# A minibinder interface on 2-iminobutanoate/2-iminopropanoate deaminase

## The target surface

The binder covered the exposed face of one helix, together with a nearby strand and a loop close to the N-terminus, on a 2-iminobutanoate/2-iminopropanoate deaminase from Alphaproteobacteria. Prolines, tyrosines and lysines made up much of this surface.

Target sequence: MTNIYRNPENSYSLRSVEVPTDSRMLFISGQTATDKDGNTPSDPDIQADIVYKKIIESLDQAGMTKEDLVKTNVYITDPKYTPSVYKAGQKYNPNSKQAGTLVYVKALASPEVFIEIEAIAAKK

Starting sequence of the 71-residue minibinder: GYVNFFMFIDPKQGSIEFNFENARSAEELKEKYLKAVEKAREKYGDEENEDYIYVTDIIKSMYEVFLPKFQ

In silico complex, binder last:
């Protein structure tokens, strides 16, 4: 039995995704655009691209693809970063079939970090 | 194409609703975009108000994100 996708909530998320008990689960820690040297690009469009690429890399390492995403949580520090997230989402996950949350938070790990996305994937 | 999208934009004067619900064409999307800008003008004034600029820049950017869904 595969995932059960229920009820479009809006153009970018479903009300729910139900995962069968015999699926393997991947929990992806919140990803930001900060590199191994501690540098974060100042352009929010570049930050969103990097974040999605890191999520895709995590999926690939697990033998999964973007089609296996079941939940994303998006944290941004200002509503003005919303277009950057959705622009990158249309580029890297154009037919998204996951439950989703986007919230505005006071701060992330440092003032240079505008966007953080954590995700859950599931595949049989 | 179809777009059904909704967000609140929270400048310091409280939130404003931004609504692209049930857009079924580029024309409907543009109509919703223009209505959103008009609501921002009613609440914040004009291009000399920094909350107006902030809100309308976000609205315009989201409009540009959605428009390709109808091409």
């Amino acid at each position: 039995m595969t995932n059960i996708y229920r009820n479009p909530e809006n153009s970018y998320s479903l009300r729910s995704v139900e995962v069968p008990t015999d699926s393997r689960m991947l929990f992806i820690s919140g990803q930001t655009a900060t590199d191994k040297d501690g540098n974060t690009p100042s352009d929010p469009d570049i930050q969103a691209d990097i974040v999605y690429k890191k999520i895709i890399e995590s999926l690939d390492q697990a033998g999964m693809t973007k089609e296996d995403l079941v939940k994303t949580n998006v944290y941004i520090t200002d509503p003005k970063y919303t277009p950057s997230v959705y622009k990158a989402g249309q580029k890297y996950n154009p037919n998204s079939k996951q439950a989703g949350t986007l919230v505005y938070v006071k701060a992330l790990a440092s003032p240079e970090v505008f966007i953080e996305i954590e995700a859950i994937a599931a595949k049989k | 194409g179809y777009v059904n999208f909704f967000m609140f934009i929270d400048p310091k004067q409280g939130s404003i609703e931004f609504n692209f619900e049930n857009a079924r064409s580029a024309e409907e999307l543009k109509e919703k975009y223009l209505k959103a800008v008009e609501k921002a003008r009613e609440k914040y004034g004009d291009e000399e108000n920094e909350d107006y600029i902030y809100v309308t820049d976000i609205i315009k950017s989201m409009y540009e994100v959605f428009l390709p869904k109808f091409q």

In the starting complex, the binder's second helix lay along the target helix, with binder residues Y54, I58, S61, M62 and V65 spanning target residues D78 to Q90. The binder's first strand ran alongside, reaching target Y12, T82, Y86 and Y104. All structures and effects reported here were predicted by a structural model and, although plausible, remain untested by experiment. Each mutant carried a single change and was compared with the parent sequence, meaning the best design at that point.

## The end of the first strand

The first change, D10P, replaced a binder aspartate that only grazed target P79. Predicted affinity was about the same, and the change was not kept. The proline made no steady target contact, and the binder shifted. Binder N22 met target Y12 and binder F66 met target Y86, but the backbone hydrogen bonds from binder N4 to target S11 and from binder F8 to target Y104 were lost. These effects may have cancelled.

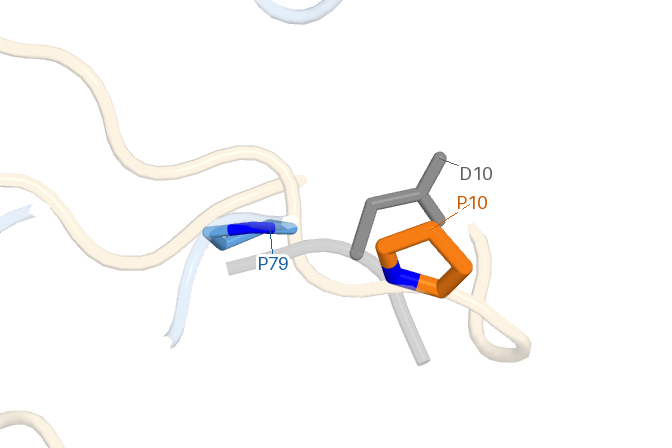
D10P near target P79, with the old side chain in gray, the new one in orange and the target residue in blue. Here and below, any dashes link polar atoms that lie close in one sampled model; only those that persist from model to model count as bonds in the text.

P11A altered the adjoining binder loop, where the proline had no lasting contact with the target. Predicted affinity rose, and this mutant became the parent sequence. The alanine also stayed clear of the target, but binder I9 now reached target P79 and binder F66 rested on target Y86. Releasing the proline's constraint on the backbone may have let the neighbouring strand settle more favorably.

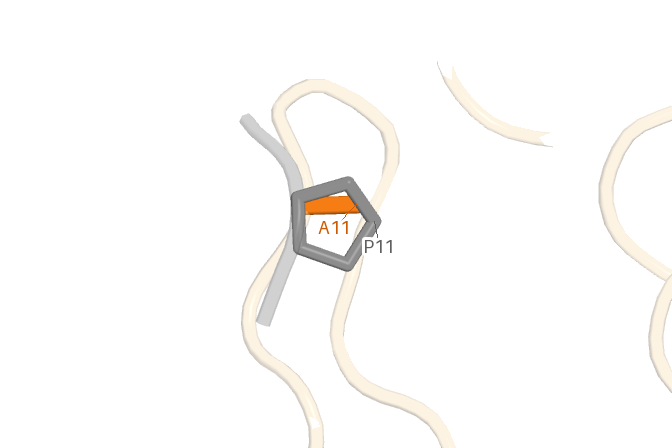
P11A in the binder, with no target residue close enough to be drawn.

## The middle of the second helix

Binder M62 lay against target T82, P83 and Y86, and M62W exchanged its flexible chain for a bulky indole. The result was a large predicted loss. In a shifted pose, the tryptophan contacted target Y12, T82 and L102 and hydrogen-bonded to Y104. Other contacts formed along the helix, but binder F5 left target Y86 and binder M7 left target T82. The ring apparently could not be accommodated without disturbing the first strand's fit.

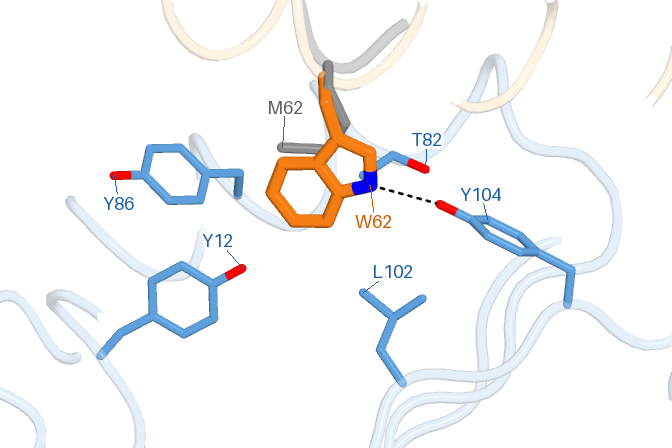
M62W with target Y12, T82, Y86, L102 and Y104, the old binder laid onto the new pose.

One turn earlier, I58Y replaced a binder isoleucine that rested on target P79 and K80. Predicted affinity fell sharply. The mutant could not be placed on the target with confidence, so its contacts could not be interpreted. A tyrosine may simply have been too long for the space between the helices.

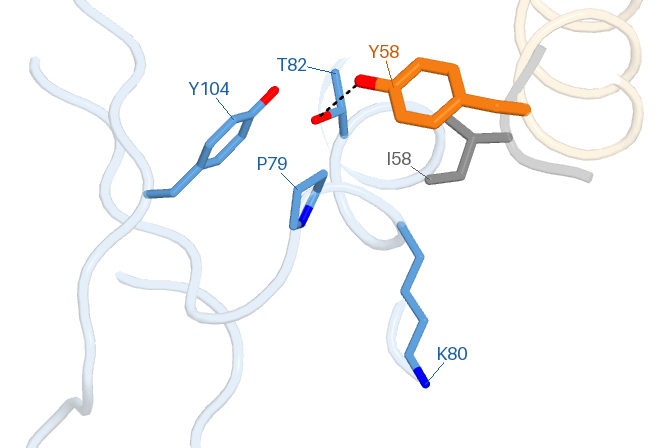
I58Y with target P79, K80, T82 and Y104.

M62S put a small polar residue in place of the binder methionine that spanned target T82, P83 and Y86. Predicted affinity decreased greatly. The serine only brushed target P83, and a new contact between binder M7 and target P79 did not compensate. Shortening the side chain probably left a nonpolar patch at the centre of the interface unfilled.

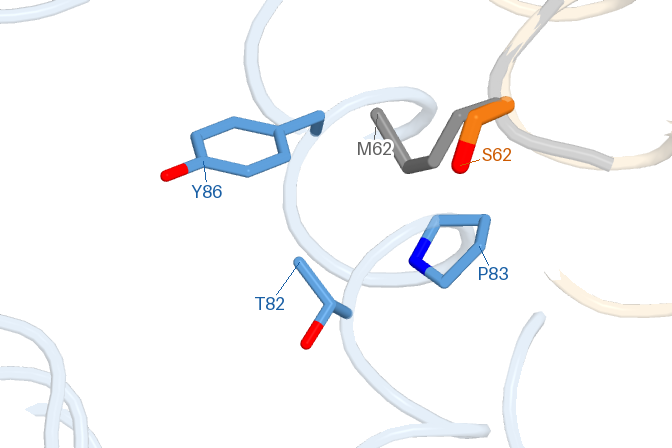
M62S with target T82, P83 and Y86.

## Around target D78, P79 and Y104

Binder F8, which hydrogen-bonded through its backbone to target Y104, was changed in F8L. Predicted affinity was essentially unchanged, and the parent sequence was retained. Leucine made the same bond, consistent with an interaction that depended on the main chain and had little need of the aromatic ring.

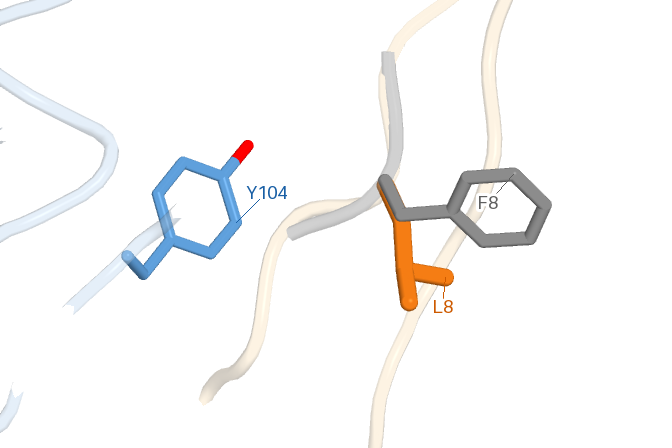
F8L with target Y104.

Y54F removed the hydroxyl from a binder tyrosine that hydrogen-bonded to target D78 and leaned against D78 and K80. This brought a predicted loss. The phenylalanine lay against target P79 instead. The hydroxyl had probably both satisfied the target carboxylate and held the ring in position.

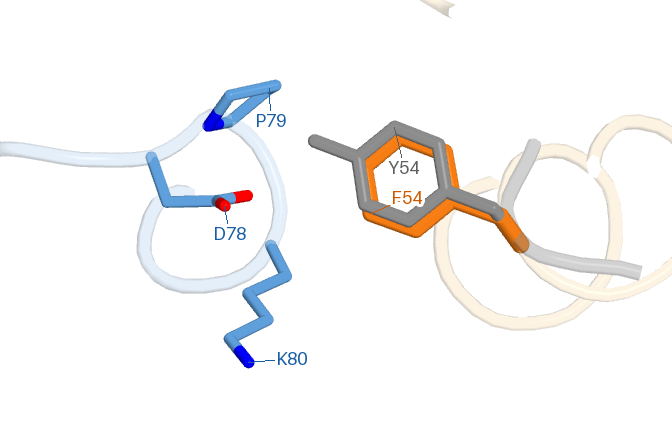
Y54F with target D78, P79 and K80.

D10P was then made in the parent sequence carrying A11, where the binder aspartate still only skimmed target P79. Predicted affinity increased, and the change was carried forward. The proline sat against target P79 and Y104, and binder M7 gained a contact with target P79. A compact nonpolar ring plausibly suited these two target rings better than a carboxylate did. The same change had been neutral beside P11, perhaps because consecutive prolines restricted the backbone too much to allow this fit.

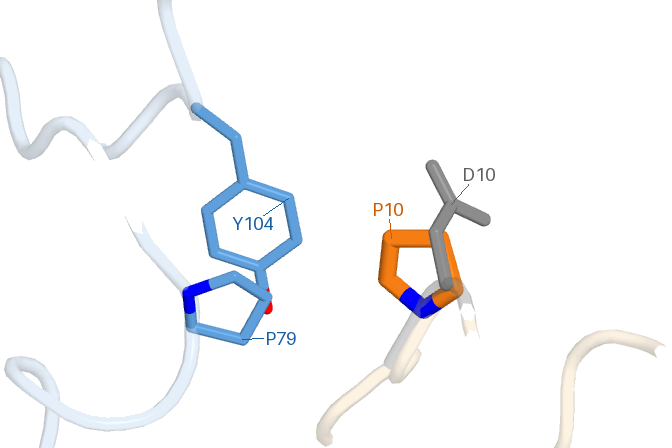
D10P with target P79 and Y104.

## The two ends of the interface

In the binder's N-terminal loop, V3R replaced a valine in glancing contact with target S11. Predicted affinity fell. The arginine reached only loosely towards target E9, N10, S11 and Y12, and the backbone hydrogen bond between binder V65 and target Q90 was lost. The long, charged chain seemed to find no firm partner, despite the nearby glutamate.

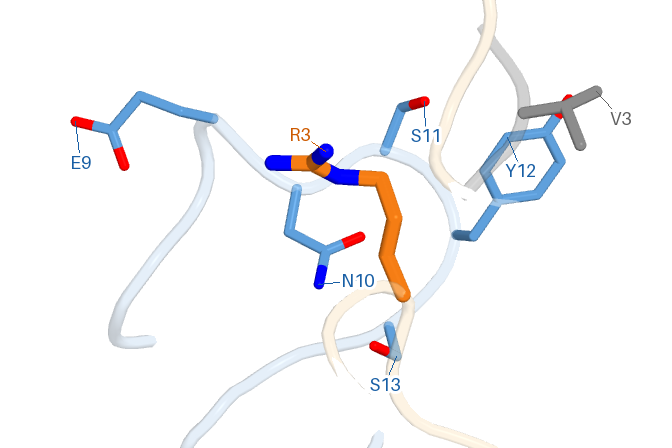
V3R with target E9, N10, S11, Y12 and S13, the old binder laid onto the new pose.

F5Y added a hydroxyl to the first-strand ring that lay on target Y86. A predicted loss followed. The tyrosine kept that contact, but binder F66 no longer met target Y86. The added polar group may have disturbed the way the binder's aromatic residues shared this target side chain.

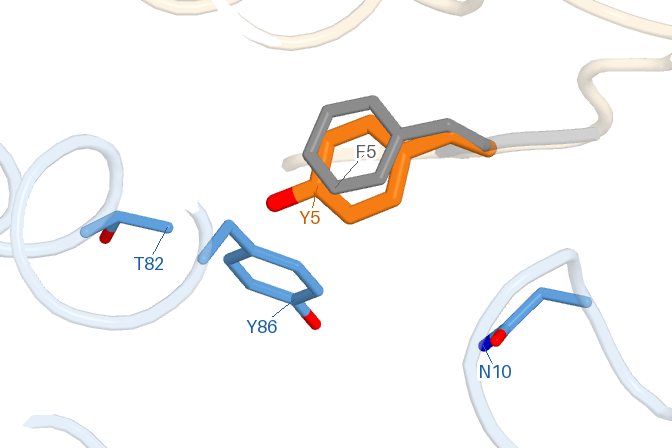
F5Y with target N10, T82 and Y86.

At the other end of the interface, Y54D replaced the binder tyrosine that bonded to target D78 and covered D78 and K80. Predicted affinity decreased. The aspartate held no stable target contact, and binder M7 lost target P79. It was probably too short to reach, and its negative charge would have made it a poor partner for target D78.

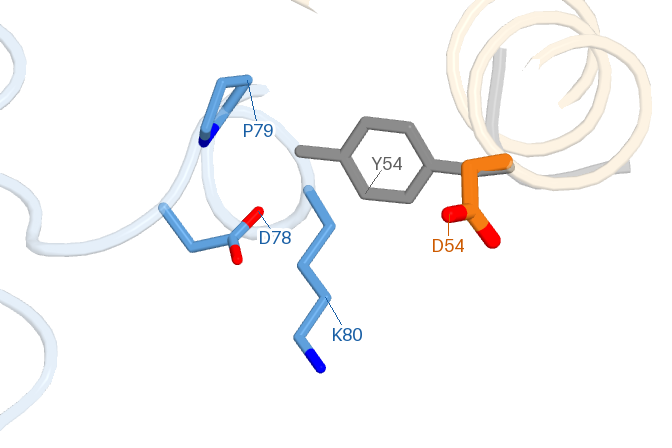
Y54D with target D78, P79 and K80.

F5A removed the binder ring that contacted target Y86, and predicted affinity fell. The alanine made no persistent contact with the target. Together with F5Y, this suggested that the position needed both the reach and the nonpolar character of phenylalanine.

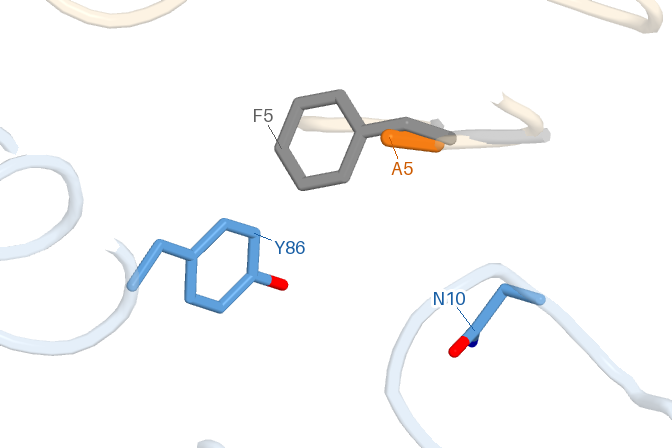
F5A with target N10 and Y86.

## The binder's strands and the helix beside them

On the binder's second strand, N19S changed an asparagine that had no steady contact with the target. The mutant showed a predicted gain and became the parent sequence. Serine made no steady contact either, and the interface contacts did not explain the result.

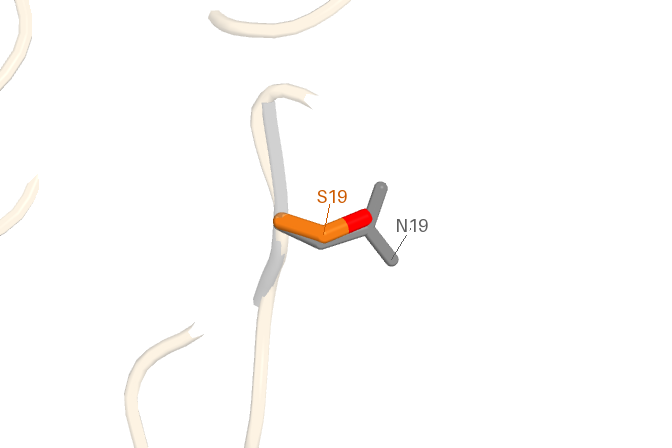
N19S in the binder, with no target residue near enough to be shown.

I9T introduced a smaller, polar side chain on the first strand, where binder I9 lightly touched target P79. Predicted affinity fell steeply. The threonine had no lasting target contact, the pose shifted, and binder Y54 no longer rested against target D78. Because its direct contact had been so slight, the isoleucine may have mattered mainly as a hydrophobic support for the binder's own structure.

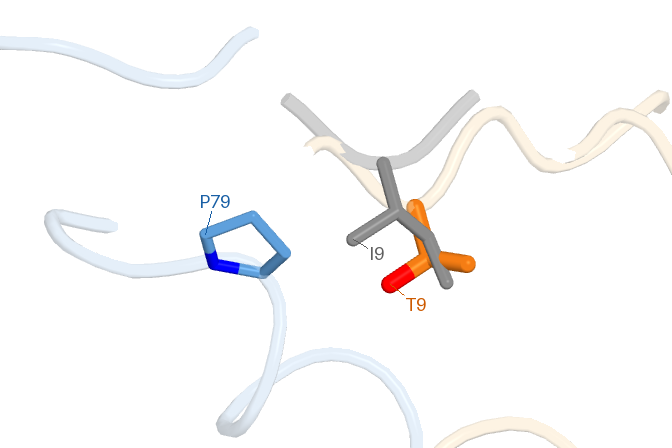
I9T with target P79.

In the second helix, S61F placed an aromatic ring where a small binder serine sat against target P83. The predicted loss was large. Despite its greater size, the phenylalanine made only marginal contact with P83. The helices probably approached too closely here to admit a ring between them.

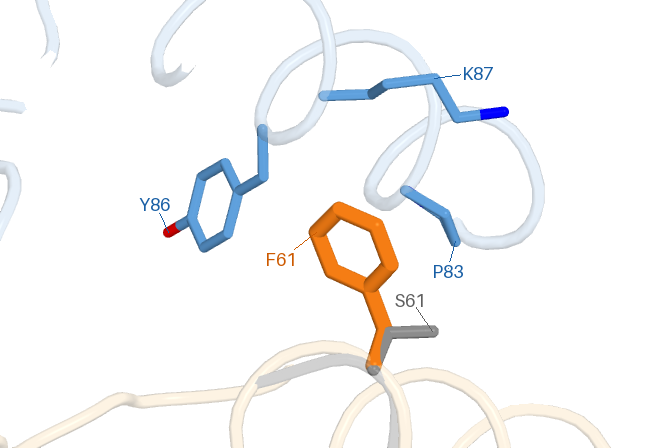
S61F with target P83, Y86 and K87, the old binder laid onto the new pose.

I9E put a charge in place of the binder isoleucine that grazed target P79. Predicted affinity decreased sharply. The glutamate found no steady target partner, and the binder moved. Although binder I58 gained target P83, binder F5, M7 and F8 lost their respective links to target Y86, T82 and Y104. As with threonine, losing a hydrophobic residue here appeared to unsettle the seating of the binder.

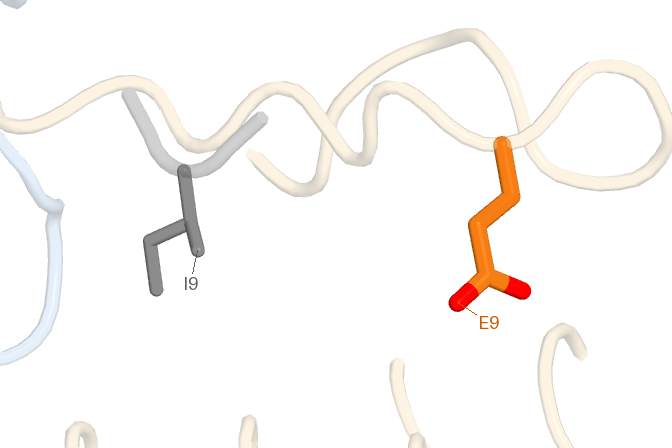
I9E, with the old binder laid onto the new pose and no target residue close enough to be drawn.

F8A trimmed to a methyl group the binder residue whose backbone bonded to target Y104. Predicted affinity held about level, and the change was not adopted. The hydrogen bond persisted, as it had with leucine, supporting the view that this side chain contributed little.

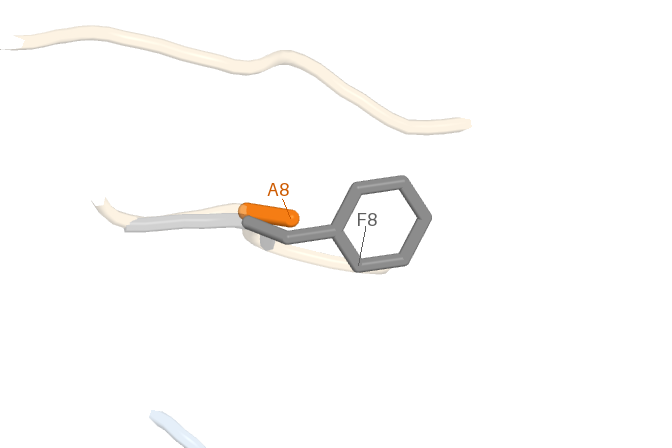
F8A in the binder, with no target residue close enough to be drawn.

## Around target T82

Binder M7 extended from the first strand onto target P79 and T82, and M7D made it short and acidic. This caused a large predicted loss. In a shifted pose, binder D7 and E21 hydrogen-bonded to target Y86, binder F5 met target T101 and L102, and binder Y54 lost target K80. The new polar bonds probably could not repay the loss of nonpolar cover and the cost of bringing a charge into the interface.

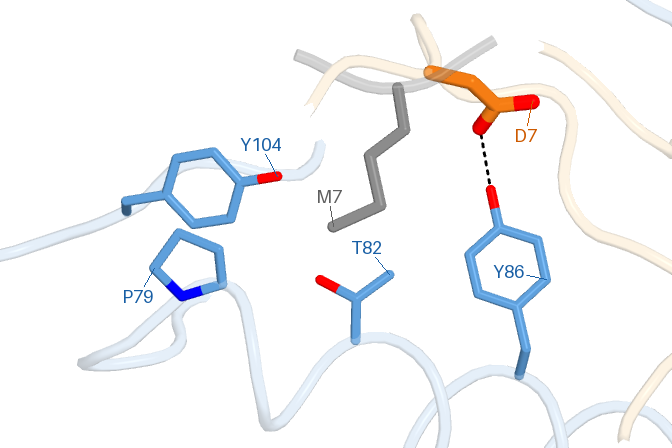
M7D with target P79, T82, Y86 and Y104.

M62F substituted a nonpolar ring for the binder methionine lying across target T82, P83 and Y86. Predicted affinity fell greatly. Phenylalanine touched the same target residues, but binder F66 lost its contact with target Y86. Taken with the tryptophan and serine mutants, this suggested that the site needed a chain long enough to fill it and flexible enough to avoid displacing its neighbours.

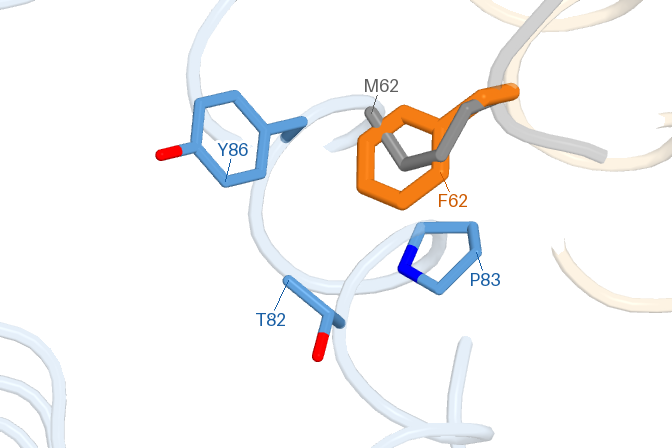
M62F with target T82, P83 and Y86.

## The interface as a whole

The best design combined P11A, D10P and N19S. It showed a large predicted gain over the starting sequence, and its interface was modelled with confidence.

Final sequence: GYVNFFMFIPAKQGSIEFSFENARSAEELKEKYLKAVEKAREKYGDEENEDYIYVTDIIKSMYEVFLPKFQ

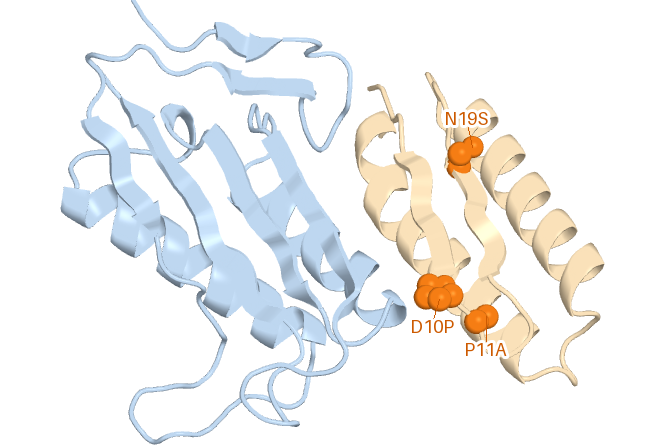
The whole final complex, with the target in pale blue, the binder in pale orange and the side chains that differ from the start as orange spheres.

The predictions favored a closely fitted, mostly nonpolar cover for the target helix. At its centre they preferred flexible methionines, with binder M62 over target T82, P83 and Y86 and binder M7 over target P79 and T82. Beside these they favored a moderately sized aliphatic residue at binder position 58 and a small one at 61. Target Y86 was further enclosed by binder F5, V65 and F66, although only F5 among these was varied. At the opposite end, binder position 54 was best served by tyrosine, whose hydroxyl could bond to target D78.

Along the first strand, the predictions favored hydrophobic isoleucine at binder position 9 and, once position 11 was alanine, proline at position 10 against target P79 and Y104. Binder position 8 contributed through its backbone and tolerated smaller side chains, while serine was preferred at 19 for no evident reason. The changes to avoid, according to the predictions, were aromatic rings at binder positions 58, 61 and 62, polar or charged replacements at 7, 9 and 62, arginine at 3, loss of the tyrosine hydroxyl at 54, and either removing or hydroxylating the ring at 5.